The target is the GTP-dependent dephospho-CoA kinase of Methanospirillum hungatei JF-1. The site combines its N-terminal segment, a strand and loop from the middle of the chain, and its C-terminal tail, which includes a short helix.

Target sequence: MRILPARHRQLFKEPFGTLFHSFEEVLKFLPGKTVFSVGDVVTANLLRAGRPPEVAIVDGHTMRQPYPGVNIPEYHQLLVKNPAGGLTEDLIDATQIAASRQGTVIQVEGEEDLAVVPLAMHAPLGTVILYGQPGEGVVLLSITPAMKKRAEELFTCFEEVSTPTAREVFNI

Starting binder, a 71-residue miniprotein: QPLPDRYRDLTPRQQRQARRNLRRRFGISEASDDDLDRVADLLFRGPSAAEDFEILVVRLRVRQEARRAAQ

This is the structural model for those sequences.
């Protein structure tokens, strides 16, 4: 799995795309586009507006309580774990599957926000990705070759964390 | 000496050394002994627990980095 080191977190405080201060402002850009969403609030807003995303990535709060605004039961469901500040291999693989299959919900046990990076890497050109920027609004990311290259650059900021053997750690 | 099958089968001295090694190797110097015992237990379970091990290590590093940023 991967971790976003503290030294690189400032890069992720800037919007990865165009920041809009309200969800209503983004609706006019969606006709004719494939739309992916990352985050429960953005996904719920799309459903309420009658414009379901072709792919949604939402957190795992539904395991303890249903979150009615983000339930798309007719979609293919992928369940993955992802800790805050990390990207698991299962989440990275799920973004690749969802970008090609579509009609898919990725249910994340943990935190889903960093999934925007691998999702952008895998999304078809011309896709629009919407995600929430905490305290600021919603970001609209248009997937161009330049934006895919930018997503790949952001992905290189993550560090690999791997599992050694017990023998390697305990010097026996 | 062969490694025992389970972390809890290490002596207290061996467990103290294990905690020191884990702190150093994974950069989690501020992790509590209880957290390090959980990390070590997951590591002893082998490949079937690798995802859980990595999730816990990441969680501990993120918590440590957040605490240091607040100081």
């Amino acid at each position: 799995m991967r971790i976003l080191p503290a030294r690189h977190r400032q890069l992720f405080k800037e919007p990865f795309g165009t920041l809009f201060h309200s969800f209503e402002e983004v609706l006019k850009f969606l006709p004719g586009k494939t739309v992916f969403s990352v985050g429960d609030v953005v996904t719920a807003n799309l459903l309420r507006a009658g414009r379901p995303p072709e792919v949604a990535i939402v957190d795992g709060h539904t395991m303890r309580q249903p979150y009615p605004g983000v339930n798309i039961p007719e979609y293919h469901q992928l369940l993955v774990k992802n800790p805050a500040g990390g990207l698991t291999e299962d989440l990275i693989d799920a973004t690749q599957i969802a970008a090609s299959r579509q009609g898919t919900v990725i249910q994340v046990e943990g935190e889903e926000d960093l999934a925007v990076v691998p999702l952008a890497m895998h999304a078809p050109l011309g896709t629009v990705i919407l995600y929430g920027q905490p305290g600021e609004g919603v970001v609209l990311l248009s997937i161009t070759p330049a934006m895919k290259k930018r997503a790949e650059e952001l992905f290189t900021c993550f560090e690999e964390v791997s599992t050694p053997t017990a023998r390697e750690v305990f010097n026996i | 000496q062969p490694l025992p099958d389970r972390y809890r089968d290490l002596t207290p001295r061996q467990q103290r050394q294990a905690r020191r090694n884990l702190r150093r190797r994974f950069g989690i110097s501020e992790a509590s002994d209880d957290d390090l015992d959980r990390v070590a237990d997951l590591l002893f379970r082998g490949p079937s627990a690798a995802e859980d091990f990595e999730i816990l290590v990441v969680r501990l590093r993120v918590r440590q980095e957040a605490r240091r940023a607040a100081q």

Binder helices 1 and 2 gather around the tail's hydrophobic P164, A166, V169 and F170. Helix 3 runs across target T163, M1, I3 and P83, with the target's charged K81 and D90 near its start and R9 near its end.

All structures and outcomes here are computed rather than measured, with effects on binding inferred from how the modelled interfaces score. Each design is made from, and compared with, the best one so far, called the template.

## Design 1: V58M

V58, on binder helix 3, sits against target M1, I3 and P83. Methionine here is predicted to diminish binding. It reaches further, to target G86 and L87, but binder L43 and F44 lose touch with target F170, so the extra length may shift the binder's fit elsewhere.

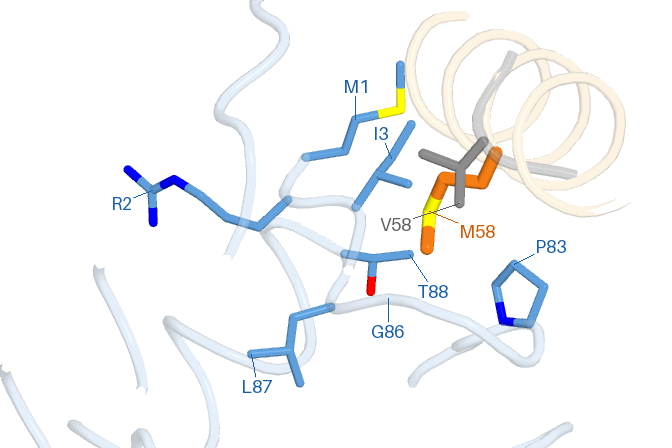
V58M, with the old side chain gray, the new one orange and target residues blue, including M1, I3, P83, G86 and L87. Throughout, dashed lines are the polar contacts of just the one model drawn; the description keeps to bonds found in a majority of the models.

## Design 2: P2N

P2, in the binder's opening loop, has no consistent partner on the target. Asparagine is predicted to be neutral, and the template stays. The new side chain only grazes target I172, probably too peripheral a contact to matter.

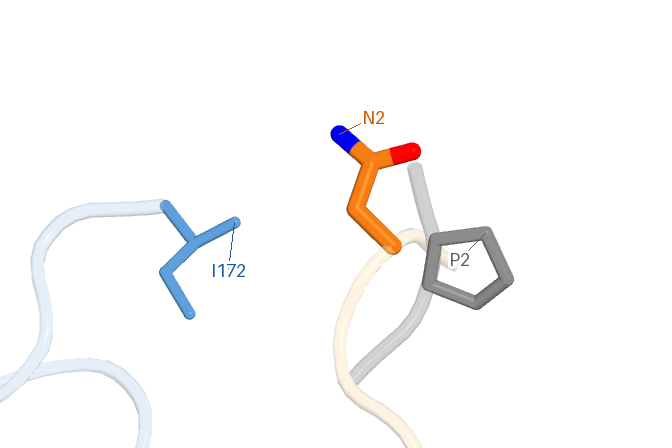
P2N beside target I172.

## Design 3: E65W

Binder E65, late in helix 3, lies against target A6 and forms a salt bridge with R9. The tryptophan mutant ranks far worse. It cannot be placed reliably on the target, so there are no contacts to read; the lost charge pair and the added bulk are both plausible causes.

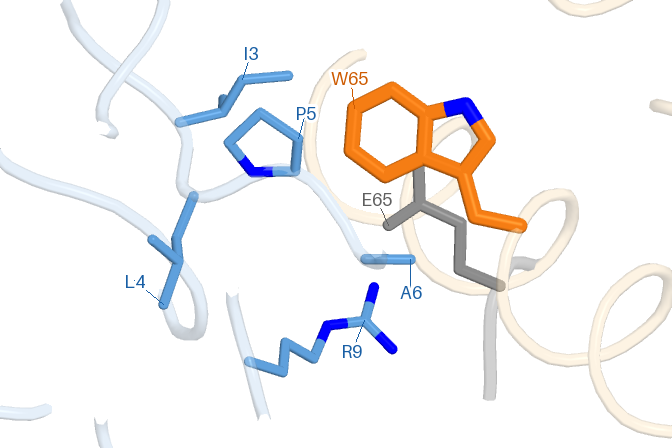
E65W with target I3, A6 and R9.

## Design 4: L3M and V57A

Binder L3, in the opening loop, touches target A166, F170 and I172, while V57 on helix 3 just brushes target V161. The pair is predicted to be tolerated, without a gain, and is not kept. Methionine retains only I172 and alanine makes no lasting contact. Binder Y7 and L10 move onto F170, which may compensate.

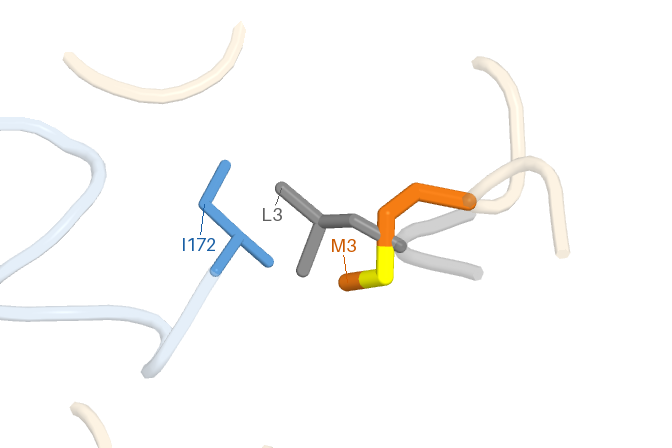
L3M near target I172, with the old binder laid onto the new pose.

## Design 5: N21M and E65Y

On binder helix 1, N21 hydrogen-bonds to the backbone of target V169; on helix 3, E65 pairs with target R9. Replacing both is predicted to be severely damaging, and no trustworthy pose emerges. The result echoes the earlier aromatic at position 65, although losing the asparagine's hydrogen bond may also contribute.

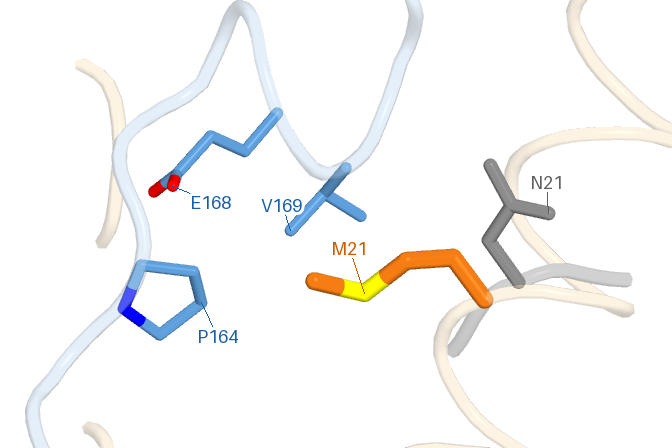
N21M with target P164, E168 and V169, the old binder overlaid on the new pose.

## Design 6: V62Y

V62 on binder helix 3 rests on target I3. With tyrosine, the design ranks about level with the template, which stays. The ring leaves I3 for target R9, A84 and G85, apparently trading one patch for another of similar worth.

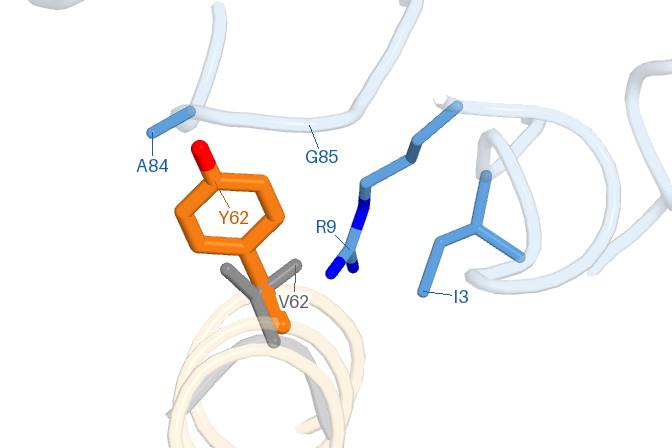
V62Y among target I3, R9, A84 and G85.

## Design 7: I55M

Binder I55, also on helix 3, contacts target M1, K81 and P83. Methionine leaves predicted binding essentially unchanged and is not adopted. It holds M1 and P83 but lets go of K81, which also loses its salt bridge to binder D52. In this template, the remaining hydrophobic contact seems sufficient.

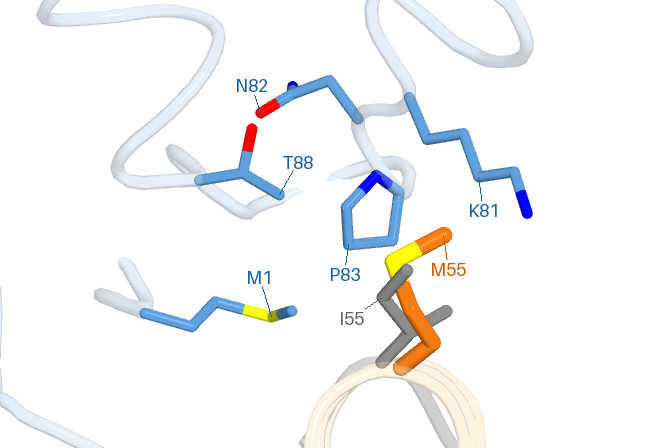
I55M with target M1, K81 and P83.

## Design 8: A50H

A50, near the start of binder helix 3, nestles against target T163 and hydrogen-bonds to it through its own backbone. The histidine mutant underperforms in silico. It still bonds to T163, but the backbone bond is gone, and binder L43 slips off target T165 and A166. A small residue probably lets the tail lie closer.

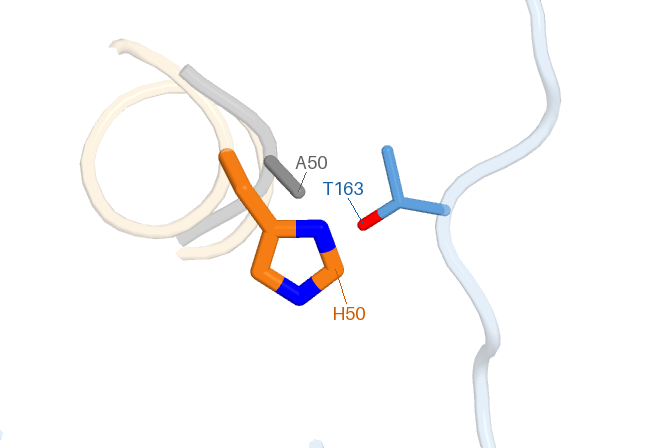
A50H next to target T163.

## Design 9: E54N

Binder E54 reaches from helix 3 to hydrogen-bond with the backbones of target M1 and T163 and with the T163 side chain, also touching V161 and S162. Asparagine is predicted to be deleterious. It keeps contact with M1 and the side-chain bond to T163 but loses the backbone bonds, likely because it is too short to link the target's two termini in the same way.

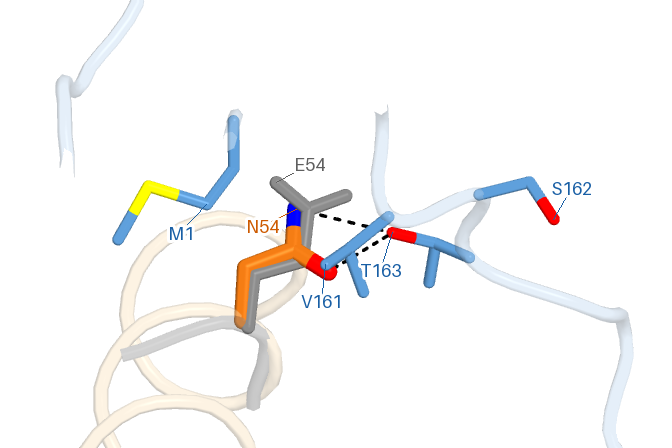
E54N with target M1, V161, S162 and T163.

## Design 10: E51Q

E51, early in binder helix 3, places its carboxylate near that of target D90. Glutamine is predicted to boost binding, and E51Q enters the template. The amide hydrogen-bonds to D90 while the other contacts hold steady. The likely explanation is that a repulsion becomes an attraction with almost no change in shape.

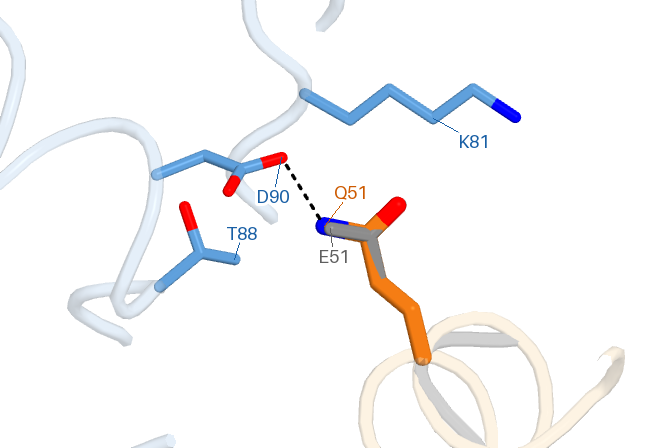
E51Q with target K81, T88 and D90.

## Design 11: L43A and R59E

L43 on binder helix 2 fits against target P164, T165, A166, V169 and F170, while R59 on helix 3 skims target P83. This design ranks worse. The glutamate settles against P83, but the alanine hardly reaches the tail. Lost hydrophobic packing is the likelier cause, though neither mutation is tested alone.

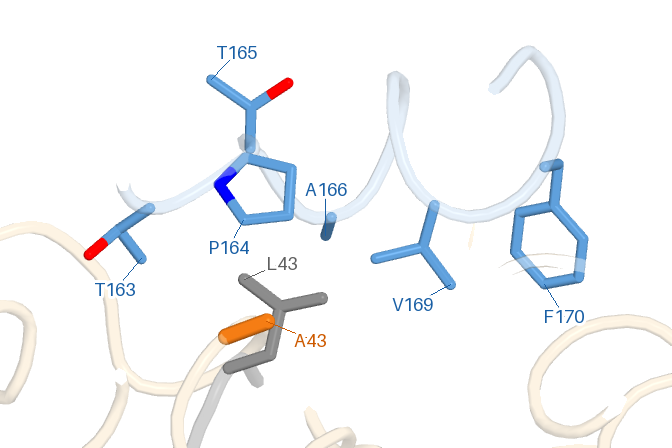
L43A with target P164, T165, A166, V169 and F170.

## Design 12: A18F and F26Y

Both positions are on binder helix 1, where A18 touches target F170 and F26 touches target P164. The double mutant outperforms the template by a wide margin in silico, and both mutations are carried forward.

Binder F18 spreads across target A166, V169 and F170, while Y26 meets target V161 and hydrogen-bonds to the S162 backbone. Binder Q14 and N21 also gain contacts with the tail. Fuller burial of the tail's hydrophobic helix is an attractive explanation, but this design cannot divide the credit.

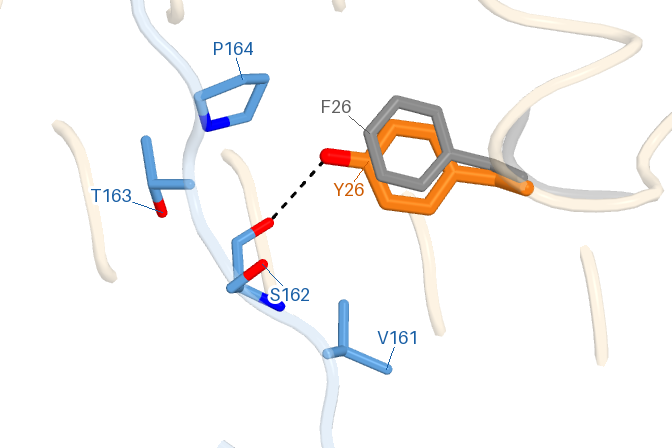
F26Y with target V161, S162, T163 and P164.

## Design 13: I55M and R61I

Binder I55 now lies against target K81, P83 and T88. Further along helix 3, R61 touches target I3 and forms a salt bridge with E159. Together the mutations are predicted to be neutral, and neither is kept. Methionine exchanges T88 for target M1, and isoleucine retains I3 without the charge pair, suggesting that the bridge to E159 is dispensable.

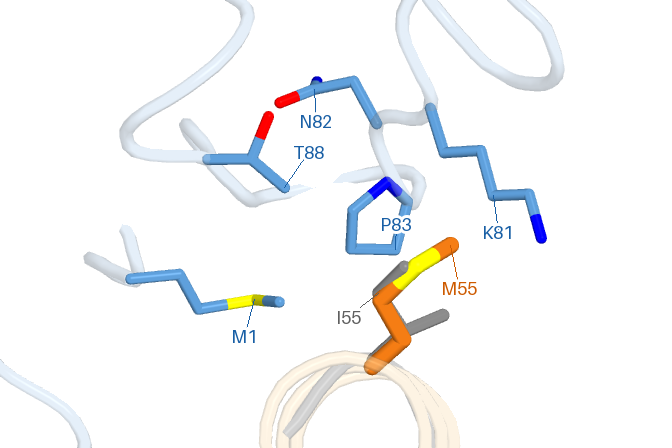
I55M among target M1, K81, P83 and T88.

## Design 14: L43W and E54L

Binder L43 covers target P164, T165, A166 and V169, and binder E54 supplies the hydrogen bonds to target M1 and T163. The combination is predicted to diminish binding. Tryptophan reaches target F170 and bonds to the P164 backbone, but gives up T165 and V169. Leucine occupies the glutamate's place without its hydrogen bonds. That loss fits the E54N result, though the bulky indole may share the blame.

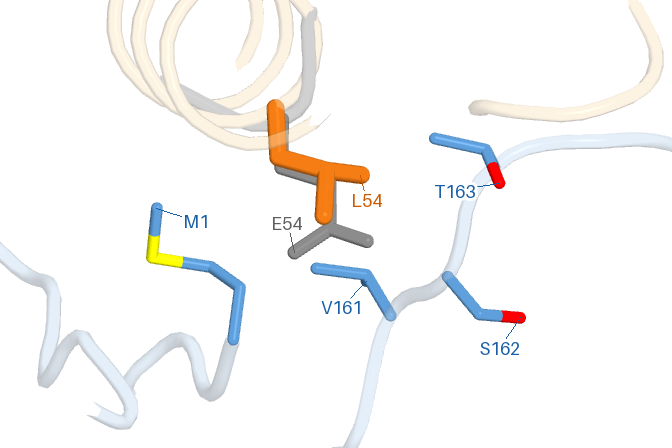
E54L with target M1, V161, S162 and T163.

## Design 15: Y26T

Binder Y26 leans on target V161 and hydrogen-bonds to the backbone of S162. Threonine is predicted to be advantageous, and Y26T joins the template.

The threonine has no persistent target contact, so local interactions do not explain the gain. Elsewhere, binder L10 picks up target F170; perhaps a smaller residue lets the tail settle differently. Since the tyrosine is dispensable, A18F becomes the likelier source of the improvement in design 12.

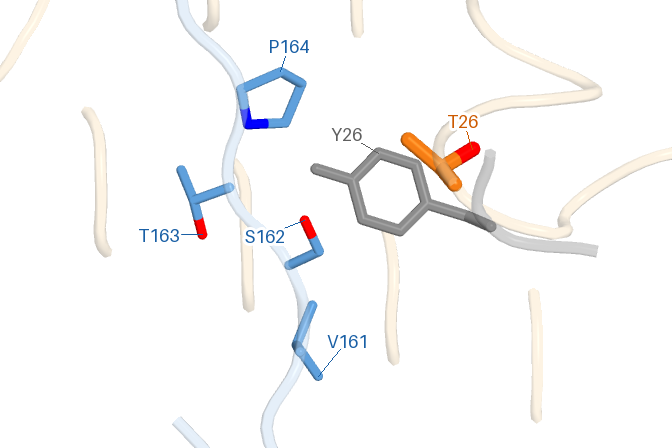
Y26T with target V161, S162, T163 and P164.

## Design 16: I55M

In the updated template, binder I55 still contacts target K81, P83 and T88. Methionine ranks worse here. It again swaps T88 for target M1, and the bridge from binder D52 to K81 breaks, as it did in both neutral designs carrying this mutation. This time binder Q51 also loses its hydrogen bond to target D90, which may account for the difference.

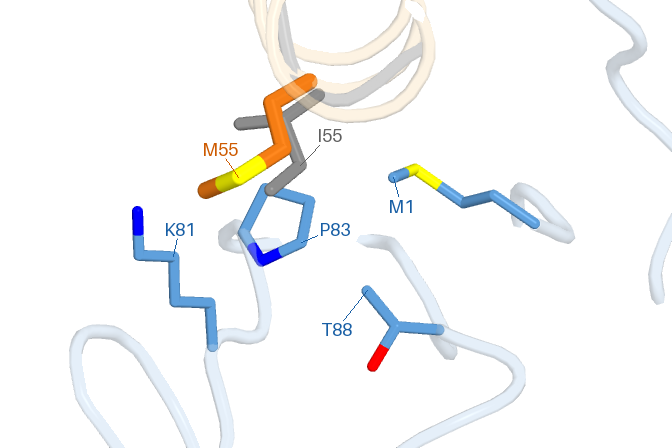
I55M beside target M1, K81, P83 and T88.

## Design 17: L22W and Q51Y

L22 on binder helix 1 sits against target V169, and binder Q51 hydrogen-bonds to target D90. The pair is predicted to be strongly deleterious, leaving the binder's placement uncertain. Tryptophan might crowd the tail and tyrosine might forfeit the bond to D90, but neither idea can be checked without a dependable structure.

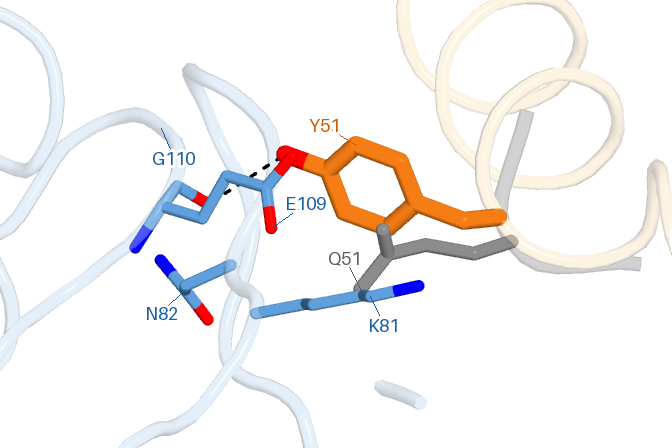
Q51Y with target K81, N82, E109 and G110, the old binder superimposed on the new pose.

## Design 18: L43S and R59M

Binder L43 supports the target's tail at P164, T165, A166 and V169, whereas binder R59 makes only glancing contact with target P83. The design underperforms in silico. Methionine is as marginal as the arginine was, and serine keeps only A166. As with alanine, shrinking position 43 probably removes useful packing, though again a second mutation accompanies it.

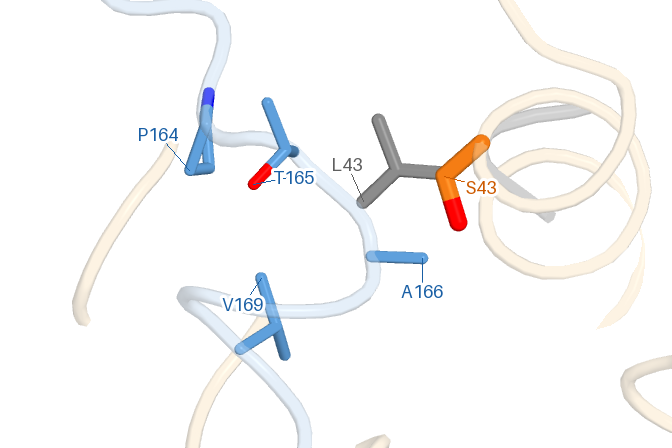
L43S with target P164, T165, A166 and V169.

## Design 19: L42F and F53Y

L42 on binder helix 2 has no regular contact with the target, while F53 on helix 3 lies over target T163 and P164. The mutations are predicted to be tolerated but bring no advantage, so the template stands. Position 42 remains out of the interface and tyrosine keeps the same partners, suggesting that its hydroxyl adds little.

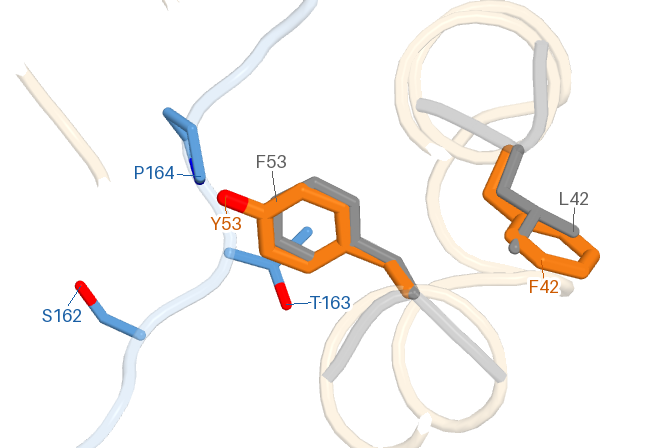
F53Y and L42F with target S162, T163 and P164.

## The final design

The best binder is design 15, which carries A18F, F26T and E51Q relative to the start. It ranks far better than the starting design, and its interface is predicted with confidence.

Final sequence: QPLPDRYRDLTPRQQRQFRRNLRRRTGISEASDDDLDRVADLLFRGPSAAQDFEILVVRLRVRQEARRAAQ

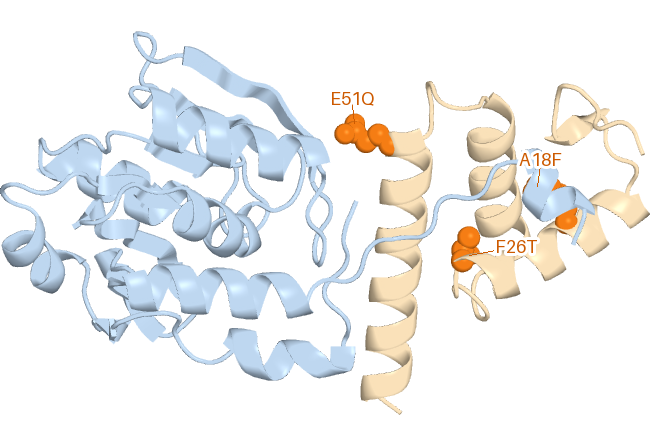
The whole final complex, with the target pale blue, the binder pale orange and the side chains that differ from the start as orange spheres.

## What this target wants from a binder

The predictions favor a hydrophobic cradle for the target's tail. Binder F18, L22 and L43, helped by L3, L10, F44 and F53, surround target P164, A166, V169 and F170. Phenylalanine appears to suit position 18, and leucine position 43, where designs with smaller or larger residues all rank worse, although these mutations always come with another. At position 26, threonine is preferred to tyrosine despite making no stable contact.

Along binder helix 3, the predictions favor well-matched polar groups: a neutral amide at 51 facing target D90, a glutamate at 54 to reach target T163, and a glutamate at 65 to pair with target R9. Between them, compact nonpolar residues fare best, with alanine at 50 against target T163, and isoleucine at 55 and valine at 58 around target P83. Binder positions 2, 3, 42, 53, 57, 61 and 62 accept the substitutions tried without gaining from them.

The changes to avoid, on these predictions, are a negative charge beside target D90, a shorter or nonpolar residue at binder position 54, histidine at 50, and methionine at 58 or, depending on the template, 55. The largest predicted losses come with aromatics at 65, or at 22 and 51 together.